# Mutating a minibinder against an MmcQ/YjbR family protein

The target was an MmcQ/YjbR family DNA-binding protein from an Oscillospiraceae bacterium.

Target sequence: MTREELEIMILDRYGVRADYPFEDDLETGVFRHTGTGKWFALAMNINAQKLGKCEKMQTSVVNLKCAPEIIESLVGKEPGIYRAYHMNKLHWLTAVLSECTSDILSWLLDISYDLTRGKKKGLSH

Starting binder: GELEEALEDEREAAELVGLMIYDKLRAASGSSLPKRISKEDALRLVEEAGYVYDKDNPDPDAFFSQ

Computed backbone of the complex, before any changes:
């Protein structure tokens, strides 16, 4: 999917628009919980070489919080899922938007949203 | 080169940490501070807060996860 499609998906699912908190960067978007302001997604454009690819091209990614055991089950096995760029590699992953299905992205978004929601969440199994 | 790219990566990670520091400052001020911040000012916040860069594993959340 595209960056624009990701933003629409997040708005439809969680009612959240991206913030662009850097006055000198209009491409780094942060998605926050409305109540706490905690980040549940970070969208960026990065050079694909930062993910170990040979291509020198910009690619759209989203960083998502995730359980370490789920990260290990996906990296190297699920297309488009990489160890986090710029974030903690134990608790975050990087998903390349053009390589992931919408089903995988929506599932990972739900995980990140729940992990970052606060103390009251997580009672469902 | 590769060194210059690595230094840029570290700076970009620190900018995100500085942004998280700024989020905390805005929340504490009742949002009286501007909504946006420059990357230079974000880096200054990192230095003033005493955040220690872990270039192999930067973690903006760890600085605020207590």
């Amino acid at each position: 999917m595209t960056r624009e499609e990701l933003e629409i998906m997040i708005l439809d699912r969680y009612g959240v628009r991206a913030d662009y908190p850097f006055e000198d960067d209009l491409e780094t978007g942060v998605f926050r919980h409305t109540g706490t302001g905690k980040w549940f997604a970070l969208a960026m454009n990065i050079n694909a070489q930062k993910l170990g690819k040979c291509e020198k091209m910009q690619t759209s990614v989203v960083n998502l919080k995730c359980a370490p055991e789920i990260i290990e089950s996906l990296v190297g096995k699920e297309p488009g899922i990489y160890r986090a760029y710029h974030m903690n590699k134990l608790h975050w992953l990087t998903a390349v938007l053009s390589e992931c299905t919408s089903d995988i992205l929506s599932w990972l978004l739900d995980i990140s949203y729940d992990l970052t929601r606060g103390k009251k969440k997580g009672l469902s199994h | 080169g590769e060194l210059e790219e690595a230094l840029e990566d570290e700076r970009e990670a620190a900018e995100l940490v500085g942004l998280m520091i700024y989020d905390k400052l805005r929340a504490a001020s009742g949002s009286s501070l501007p909504k946006r911040i420059s990357k230079e000012d974000a880096l200054r916040l990192v230095e003033e807060a005493g955040y220690v860069y872990d270039k192999d594993n930067p973690d903006p959340d760890a600085f605020f996860s207590q």

All structures and mutation effects here were predicted by computation, and none was measured.

## 1. R36V/K39V

R36V/K39V was predicted to underperform the parent sequence. The binder's loop residue Arg36 had hydrogen-bonded to the backbone of target Tyr20 and rested against Pro21 and Glu23. Binder Lys39, in helix 2, had touched target Phe22 and Asp24 and formed a salt bridge with Asp25. Short, uncharged valines probably suited this acidic loop poorly, but the variant could not be placed reliably.

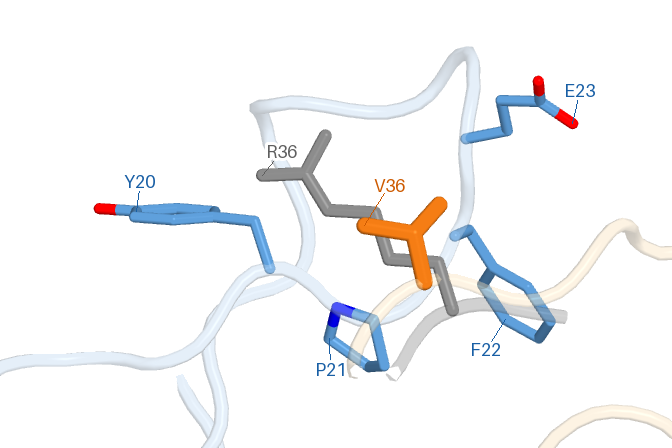
R36V near target Tyr20, Pro21, Phe22 and Glu23, with the old side chain in gray, the new one in orange and the target in blue. In every panel, a dashed line is a polar contact in that particular model; the description keeps to bonds found in a majority of the models.

## 2. P58I/F64Q

With P58I/F64Q, the binder outperformed the parent sequence in the model. Its loop residue Pro58 already shared a backbone hydrogen bond with target Asn88 and touched His86. Ile58 added a backbone bond to target His86 and packing against Met87, while Gln64, in binder helix 3, only grazed target Lys38. Replacing proline frees a backbone NH, which may have helped, although neither mutation was tested alone. Both were carried forward.

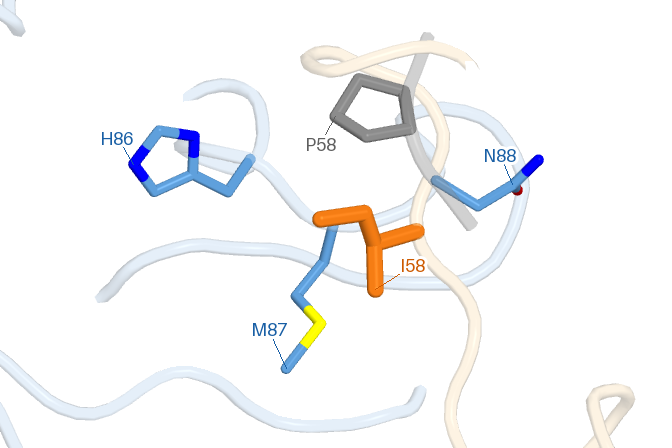
P58I beside target His86, Met87 and Asn88.

## 3. R36S/I37R

The predicted effect of R36S/I37R on binding was unfavorable. Binder Ser36 still touched target Pro21 but lost arginine's contacts with Glu23 and the Tyr20 backbone. Next along the binder loop, Arg37 kept isoleucine's backbone bonds to target Pro21 and Glu23. Moving the positive charge by one position apparently did not replace the reach of Arg36.

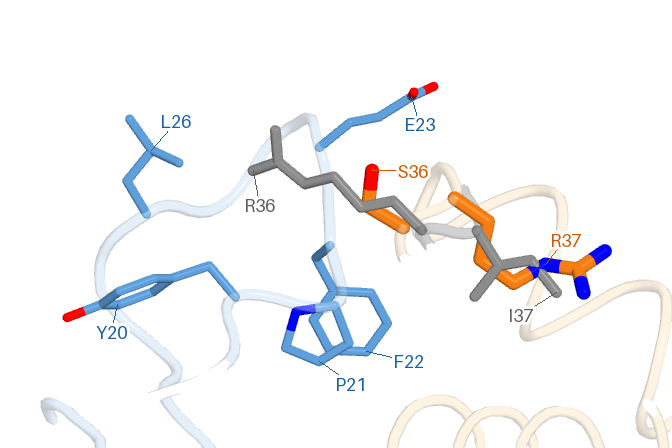
R36S/I37R with target Tyr20, Pro21, Phe22, Glu23 and Leu26.

## 4. E15I/I37W

E15I/I37W fell short of the parent sequence in the prediction. In binder helix 1, Ile15 lay against target Phe22 as glutamate had. Trp37 kept its backbone bonds and also reached that ring, but binder Arg36 lost its hold on target Tyr20 and Pro21. The bulky indole may have disturbed its neighbor.

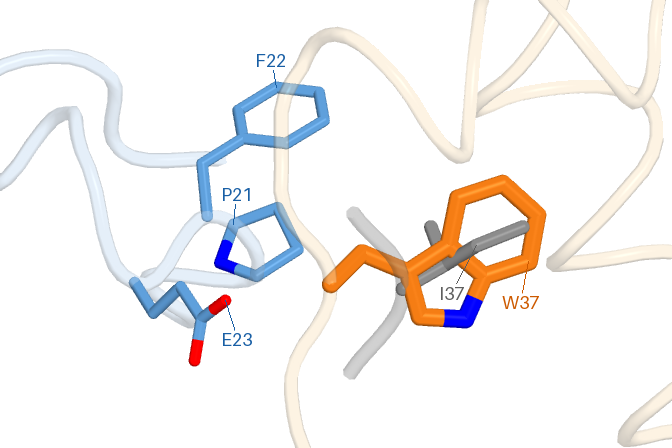
I37W beside target Pro21, Phe22 and Glu23.

## 5. D23S/I58V

A binder carrying D23S/I58V was computed to do worse than the parent sequence. Its Asp23, in helix 1, had formed a salt bridge with target Arg32 and a hydrogen bond with Trp39, whereas serine only hydrogen-bonded to Arg32. Binder Val58 reproduced isoleucine's contacts, so the missing negative charge was the likelier cause.

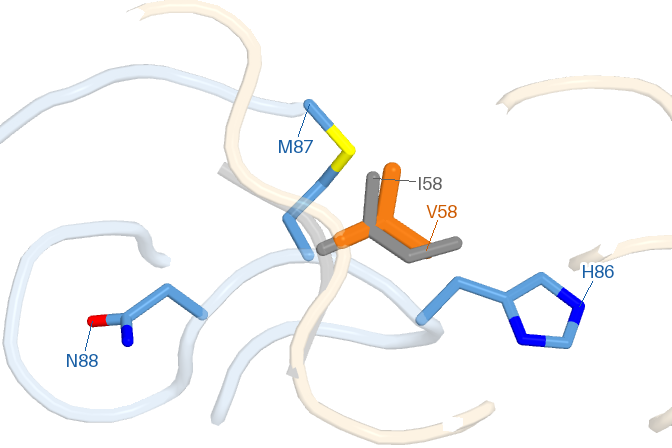
I58V beside target His86, Met87 and Asn88.

## 6. L19F/P60Y

L19F/P60Y was unfavorable for modelled binding. In binder helix 1, Phe19 met the same target residues as leucine: Pro21, Phe22 and Trp39. In helix 3, Tyr60 kept proline's packing on target Trp39, Met87 and Trp92 and added a hydrogen bond to the Trp39 backbone. Binder Glu12, however, lost its hydrogen bond to target His86, hinting that the larger rings shifted the fit.

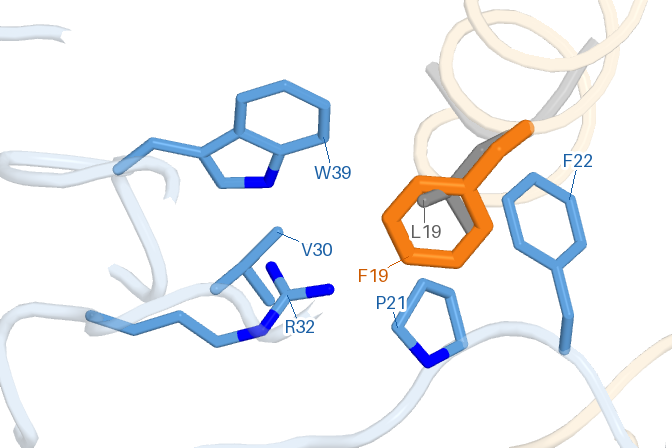
L19F among target Pro21, Phe22, Val30, Arg32 and Trp39.

## 7. I37R/K39R

I37R/K39R was expected to underperform the parent sequence. Binder Arg37 again preserved the backbone pairing. Arg39 retained lysine's salt bridge to target Asp25 and contact with Phe22, but lost both the packing and the backbone hydrogen bond with Asp24. Shape, as well as charge, may have mattered here.

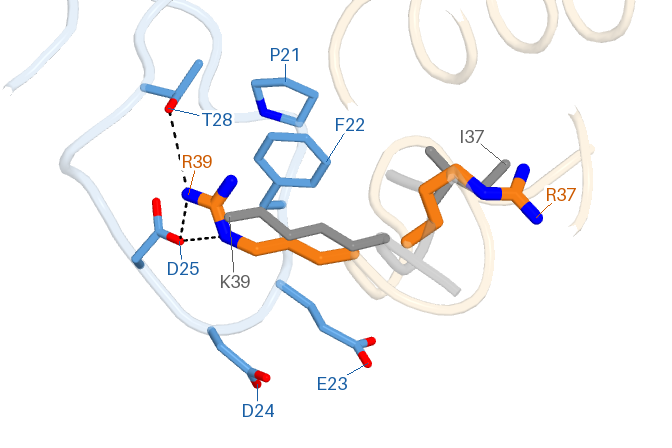
I37R/K39R with target Pro21, Phe22, Glu23, Asp24, Asp25 and Thr28.

## 8. E12T/Q64E

With E12T/Q64E, the modelled binder performed much like the parent sequence, which was retained. Glu12, in binder helix 1, had touched target Met44 and hydrogen-bonded to Tyr85 and His86; the shorter threonine hardly reached them. New hydrogen bonds from binder Asp9 to target His86 may have compensated. Binder residue 64 still only brushed target Lys38.

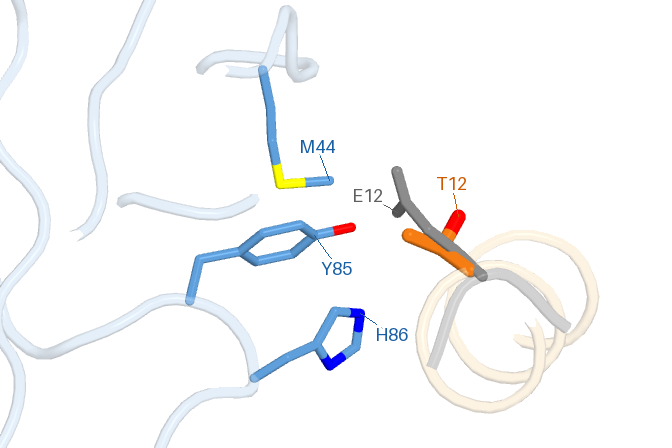
E12T near target Met44, Tyr85 and His86.

## 9. L19W/K55T

The computed effect of L19W/K55T was unfavorable. Binder Trp19 kept leucine's partners, and loop residue Thr55 kept lysine's backbone bond to target His86. One helical turn from the new indole, however, binder Asp23 lost its hydrogen bond to target Trp39, possibly through crowding.

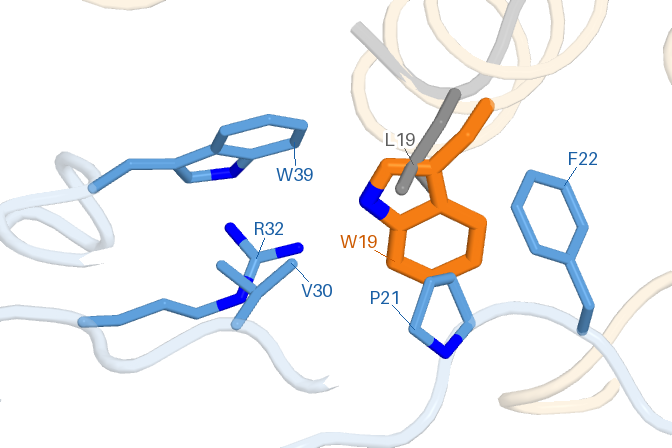
L19W among target Pro21, Phe22, Val30, Arg32 and Trp39.

## 10. N57E/I58V

N57E/I58V roughly matched the parent sequence in the prediction and was not kept. In the binder loop, Glu57 preserved asparagine's backbone pairing with target His86 and hydrogen bond to Asn88, while Val58 again stood in for isoleucine. This tolerance strengthened the suspicion that D23S had caused the decline in variant 5.

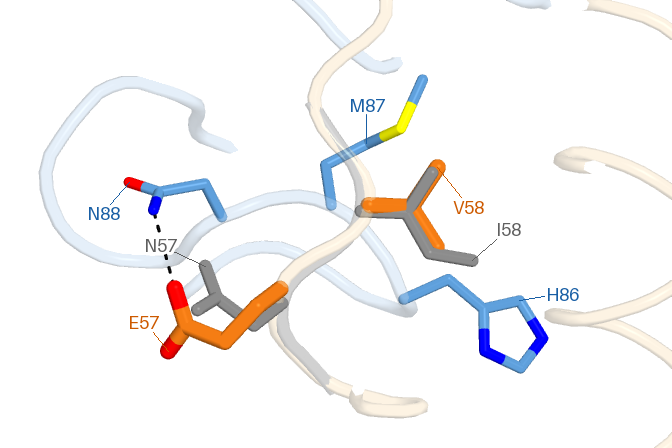
N57E/I58V beside target His86, Met87 and Asn88.

## 11. E5G/L16H

The binder with E5G/L16H was predicted to fare worse than the parent sequence. In helix 1, Gly5 traded a salt bridge with target Lys56 for a backbone bond to Lys50. Binder Leu16 had packed against target Leu42 and His86, but histidine touched Phe22 instead. Lost nonpolar packing, the lost charge pair or glycine's poor helix propensity could each have contributed.

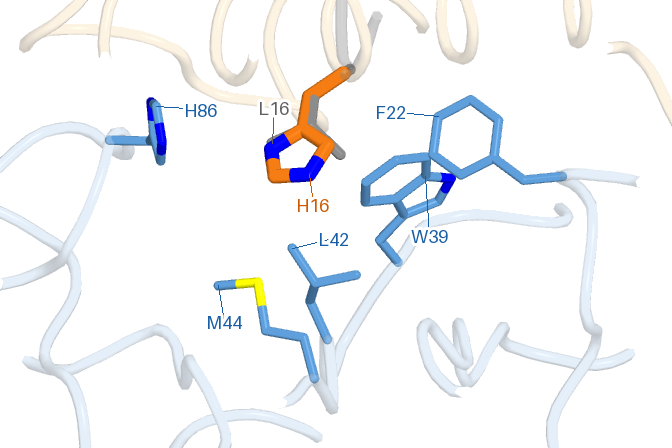
L16H among target Phe22, Trp39, Leu42, Met44 and His86.

## 12. D9E/D61E

D9E/D61E was about neutral for predicted binding, so the parent sequence stayed. Glu9, in binder helix 1, kept the salt bridge to target Lys50 but dropped a hydrogen bond to Tyr85. Glu61, in helix 3, still paired with target Lys65 but left Lys38 and Thr116. Retaining a charge pair at each site may have been enough.

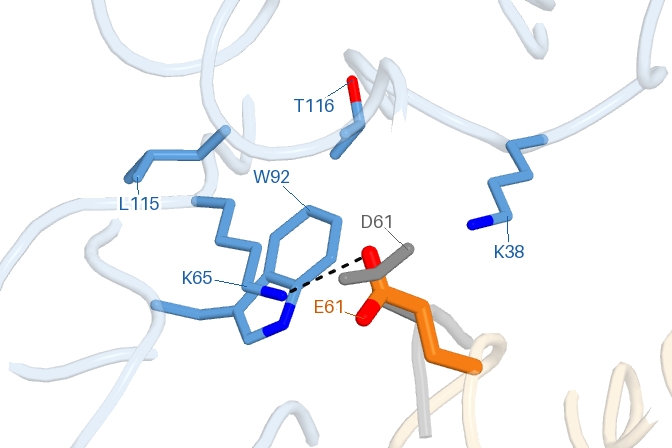
D61E with target Lys38, Lys65, Trp92, Leu115 and Thr116.

## 13. E5D/I37E

E5D/I37E fell far below the parent sequence in the model. The shorter binder Asp5 no longer paired with target Lys56. Binder Glu37 lost the backbone bonds to target Pro21 and Glu23, leaving only faint contact with Glu23 and Asp24. Repulsion from those acidic residues plausibly pushed the loop away, though the mutations were not separated.

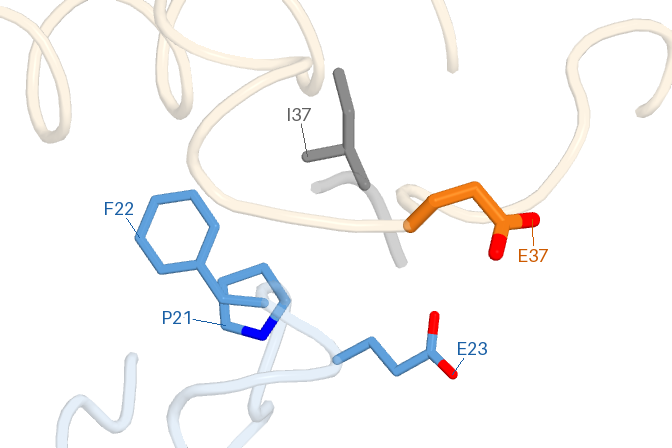
I37E near target Pro21, Phe22 and Glu23.

## 14. D9T/L19W

With D9T/L19W, the binder was computed to underperform the parent sequence. Its Thr9 hydrogen-bonded to target Lys50 and touched Tyr85, while binder Glu8 took over the salt bridge. Trp19 extended its packing to target Val30. Every variant with an aromatic residue at binder position 19 had done worse, suggesting a size limit, although each carried a second mutation.

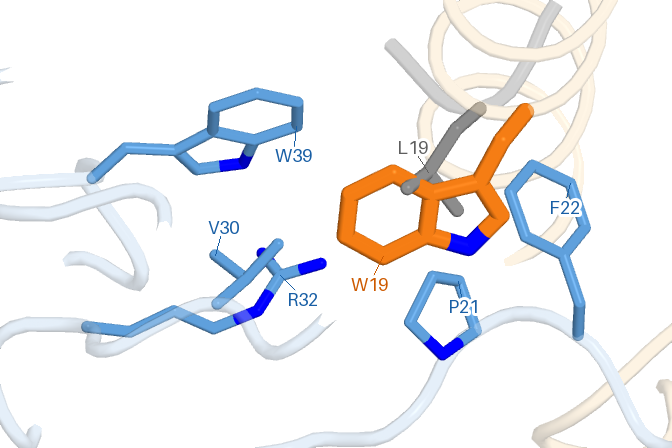
L19W with target Pro21, Phe22, Val30, Arg32 and Trp39.

## 15. D9E/L16Y

The modelled effect of D9E/L16Y was roughly neutral, and it was not adopted. Binder Glu9 again held target Lys50 and let go of Tyr85. Unlike histidine, binder Tyr16 kept leucine's contacts with target Leu42 and His86, and it added Phe22 and Met44. A ring seemed acceptable if it preserved the original packing.

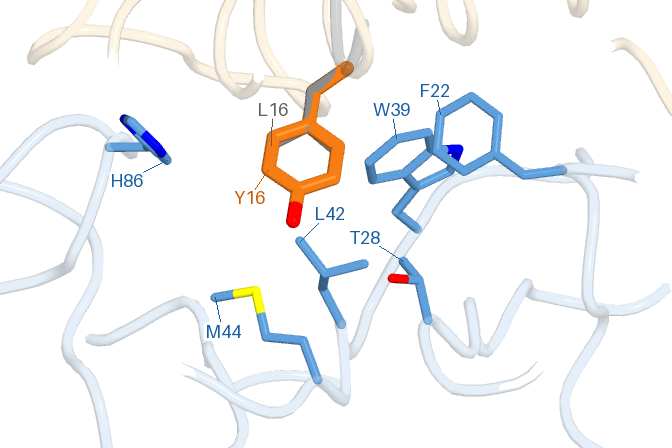
L16Y among target Phe22, Thr28, Trp39, Leu42, Met44 and His86.

## 16. D56E/N57L

D56E/N57L was predicted to perform about as well as the parent sequence, which remained in place. In the binder loop, Glu56 formed a salt bridge with target Lys89, which aspartate had only grazed. Leu57 gave up asparagine's hydrogen bonds, and binder residues 55 and 58 also lost their backbone bonds to target His86. The gain and losses may have canceled.

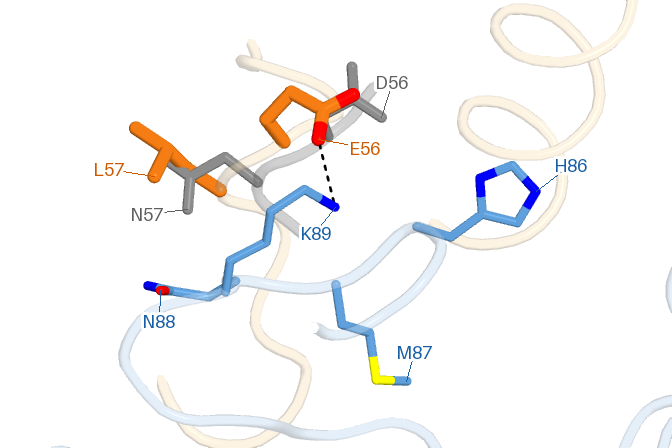
D56E/N57L beside target His86, Met87, Asn88 and Lys89.

## 17. D9W/K55P

With D9W/K55P, the binder far outperformed the parent sequence in the prediction. Its Trp9 gave up aspartate's salt bridge to target Lys50 and hydrogen bond to Tyr85, but packed against Lys50, Tyr85 and His86 and hydrogen-bonded to His86. Binder Pro55 kept the backbone bond to target His86. The indole probably covered this patch better, and proline may have stiffened the loop, but their contributions could not be separated. Both were kept.

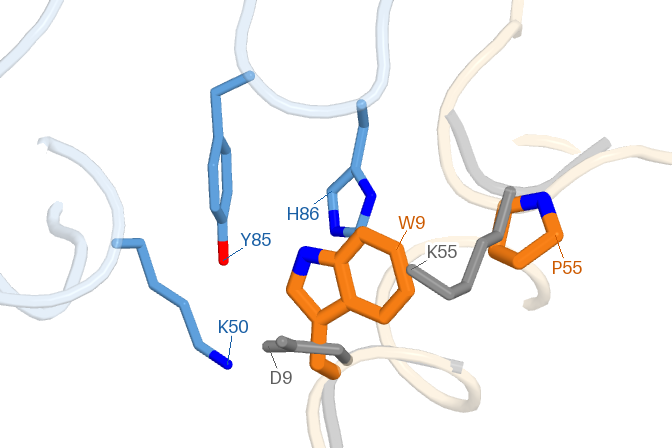
D9W/K55P with target Lys50, Tyr85 and His86.

## The resulting binder

The best design combined D9W/K55P/P58I/F64Q and was predicted to be far better than the starting binder, with a confidently modelled interface.

Final sequence: GELEEALEWEREAAELVGLMIYDKLRAASGSSLPKRISKEDALRLVEEAGYVYDPDNIDPDAFQSQ

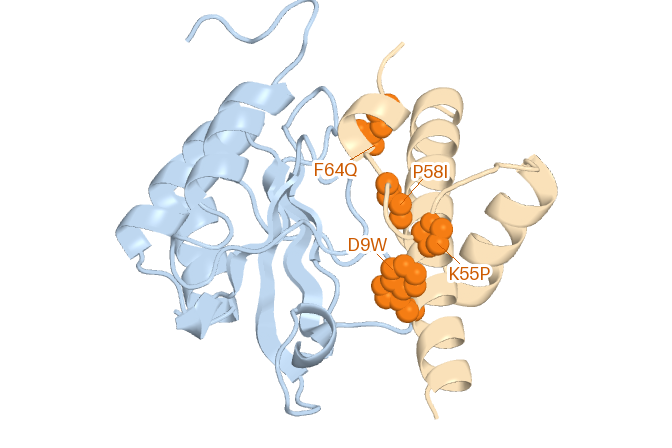
The final complex, with the target in pale blue, the binder in pale orange and the side chains that differ from the start as orange spheres.

## What the predictions favored

Along binder helix 1, the predictions favored Trp9 against target Lys50, Tyr85 and His86, and Leu19 rather than an aromatic ring against Pro21, Phe22 and Trp39. Binder position 16 suited leucine or tyrosine packed on target Leu42. The acidic binder residues Glu5 and Asp23 paired with target Lys56 and Arg32, and variants that lost those pairs did worse.

Facing the target's acidic loop, the preferred binder residues were Arg36, Ile37 and Lys39. Every variant that changed them was predicted to be worse, and the one with a negative charge at 37 was far worse.

The binder loop from 55 to 58 ran along target His86 to Asn88, largely through backbone hydrogen bonds, with Pro55 and either isoleucine or valine at 58 as suitable choices. Beyond it, binder Pro60 packed against target Trp39, Met87 and Trp92, and an acidic residue at binder position 61 paired with target Lys65. Since mutations came in pairs, these preferences remained inferences. Overall, the predictions favored preserving the backbone pairing, adding bulk at binder position 9 but not at 19, and keeping negative charge away from target Glu23 and Asp24.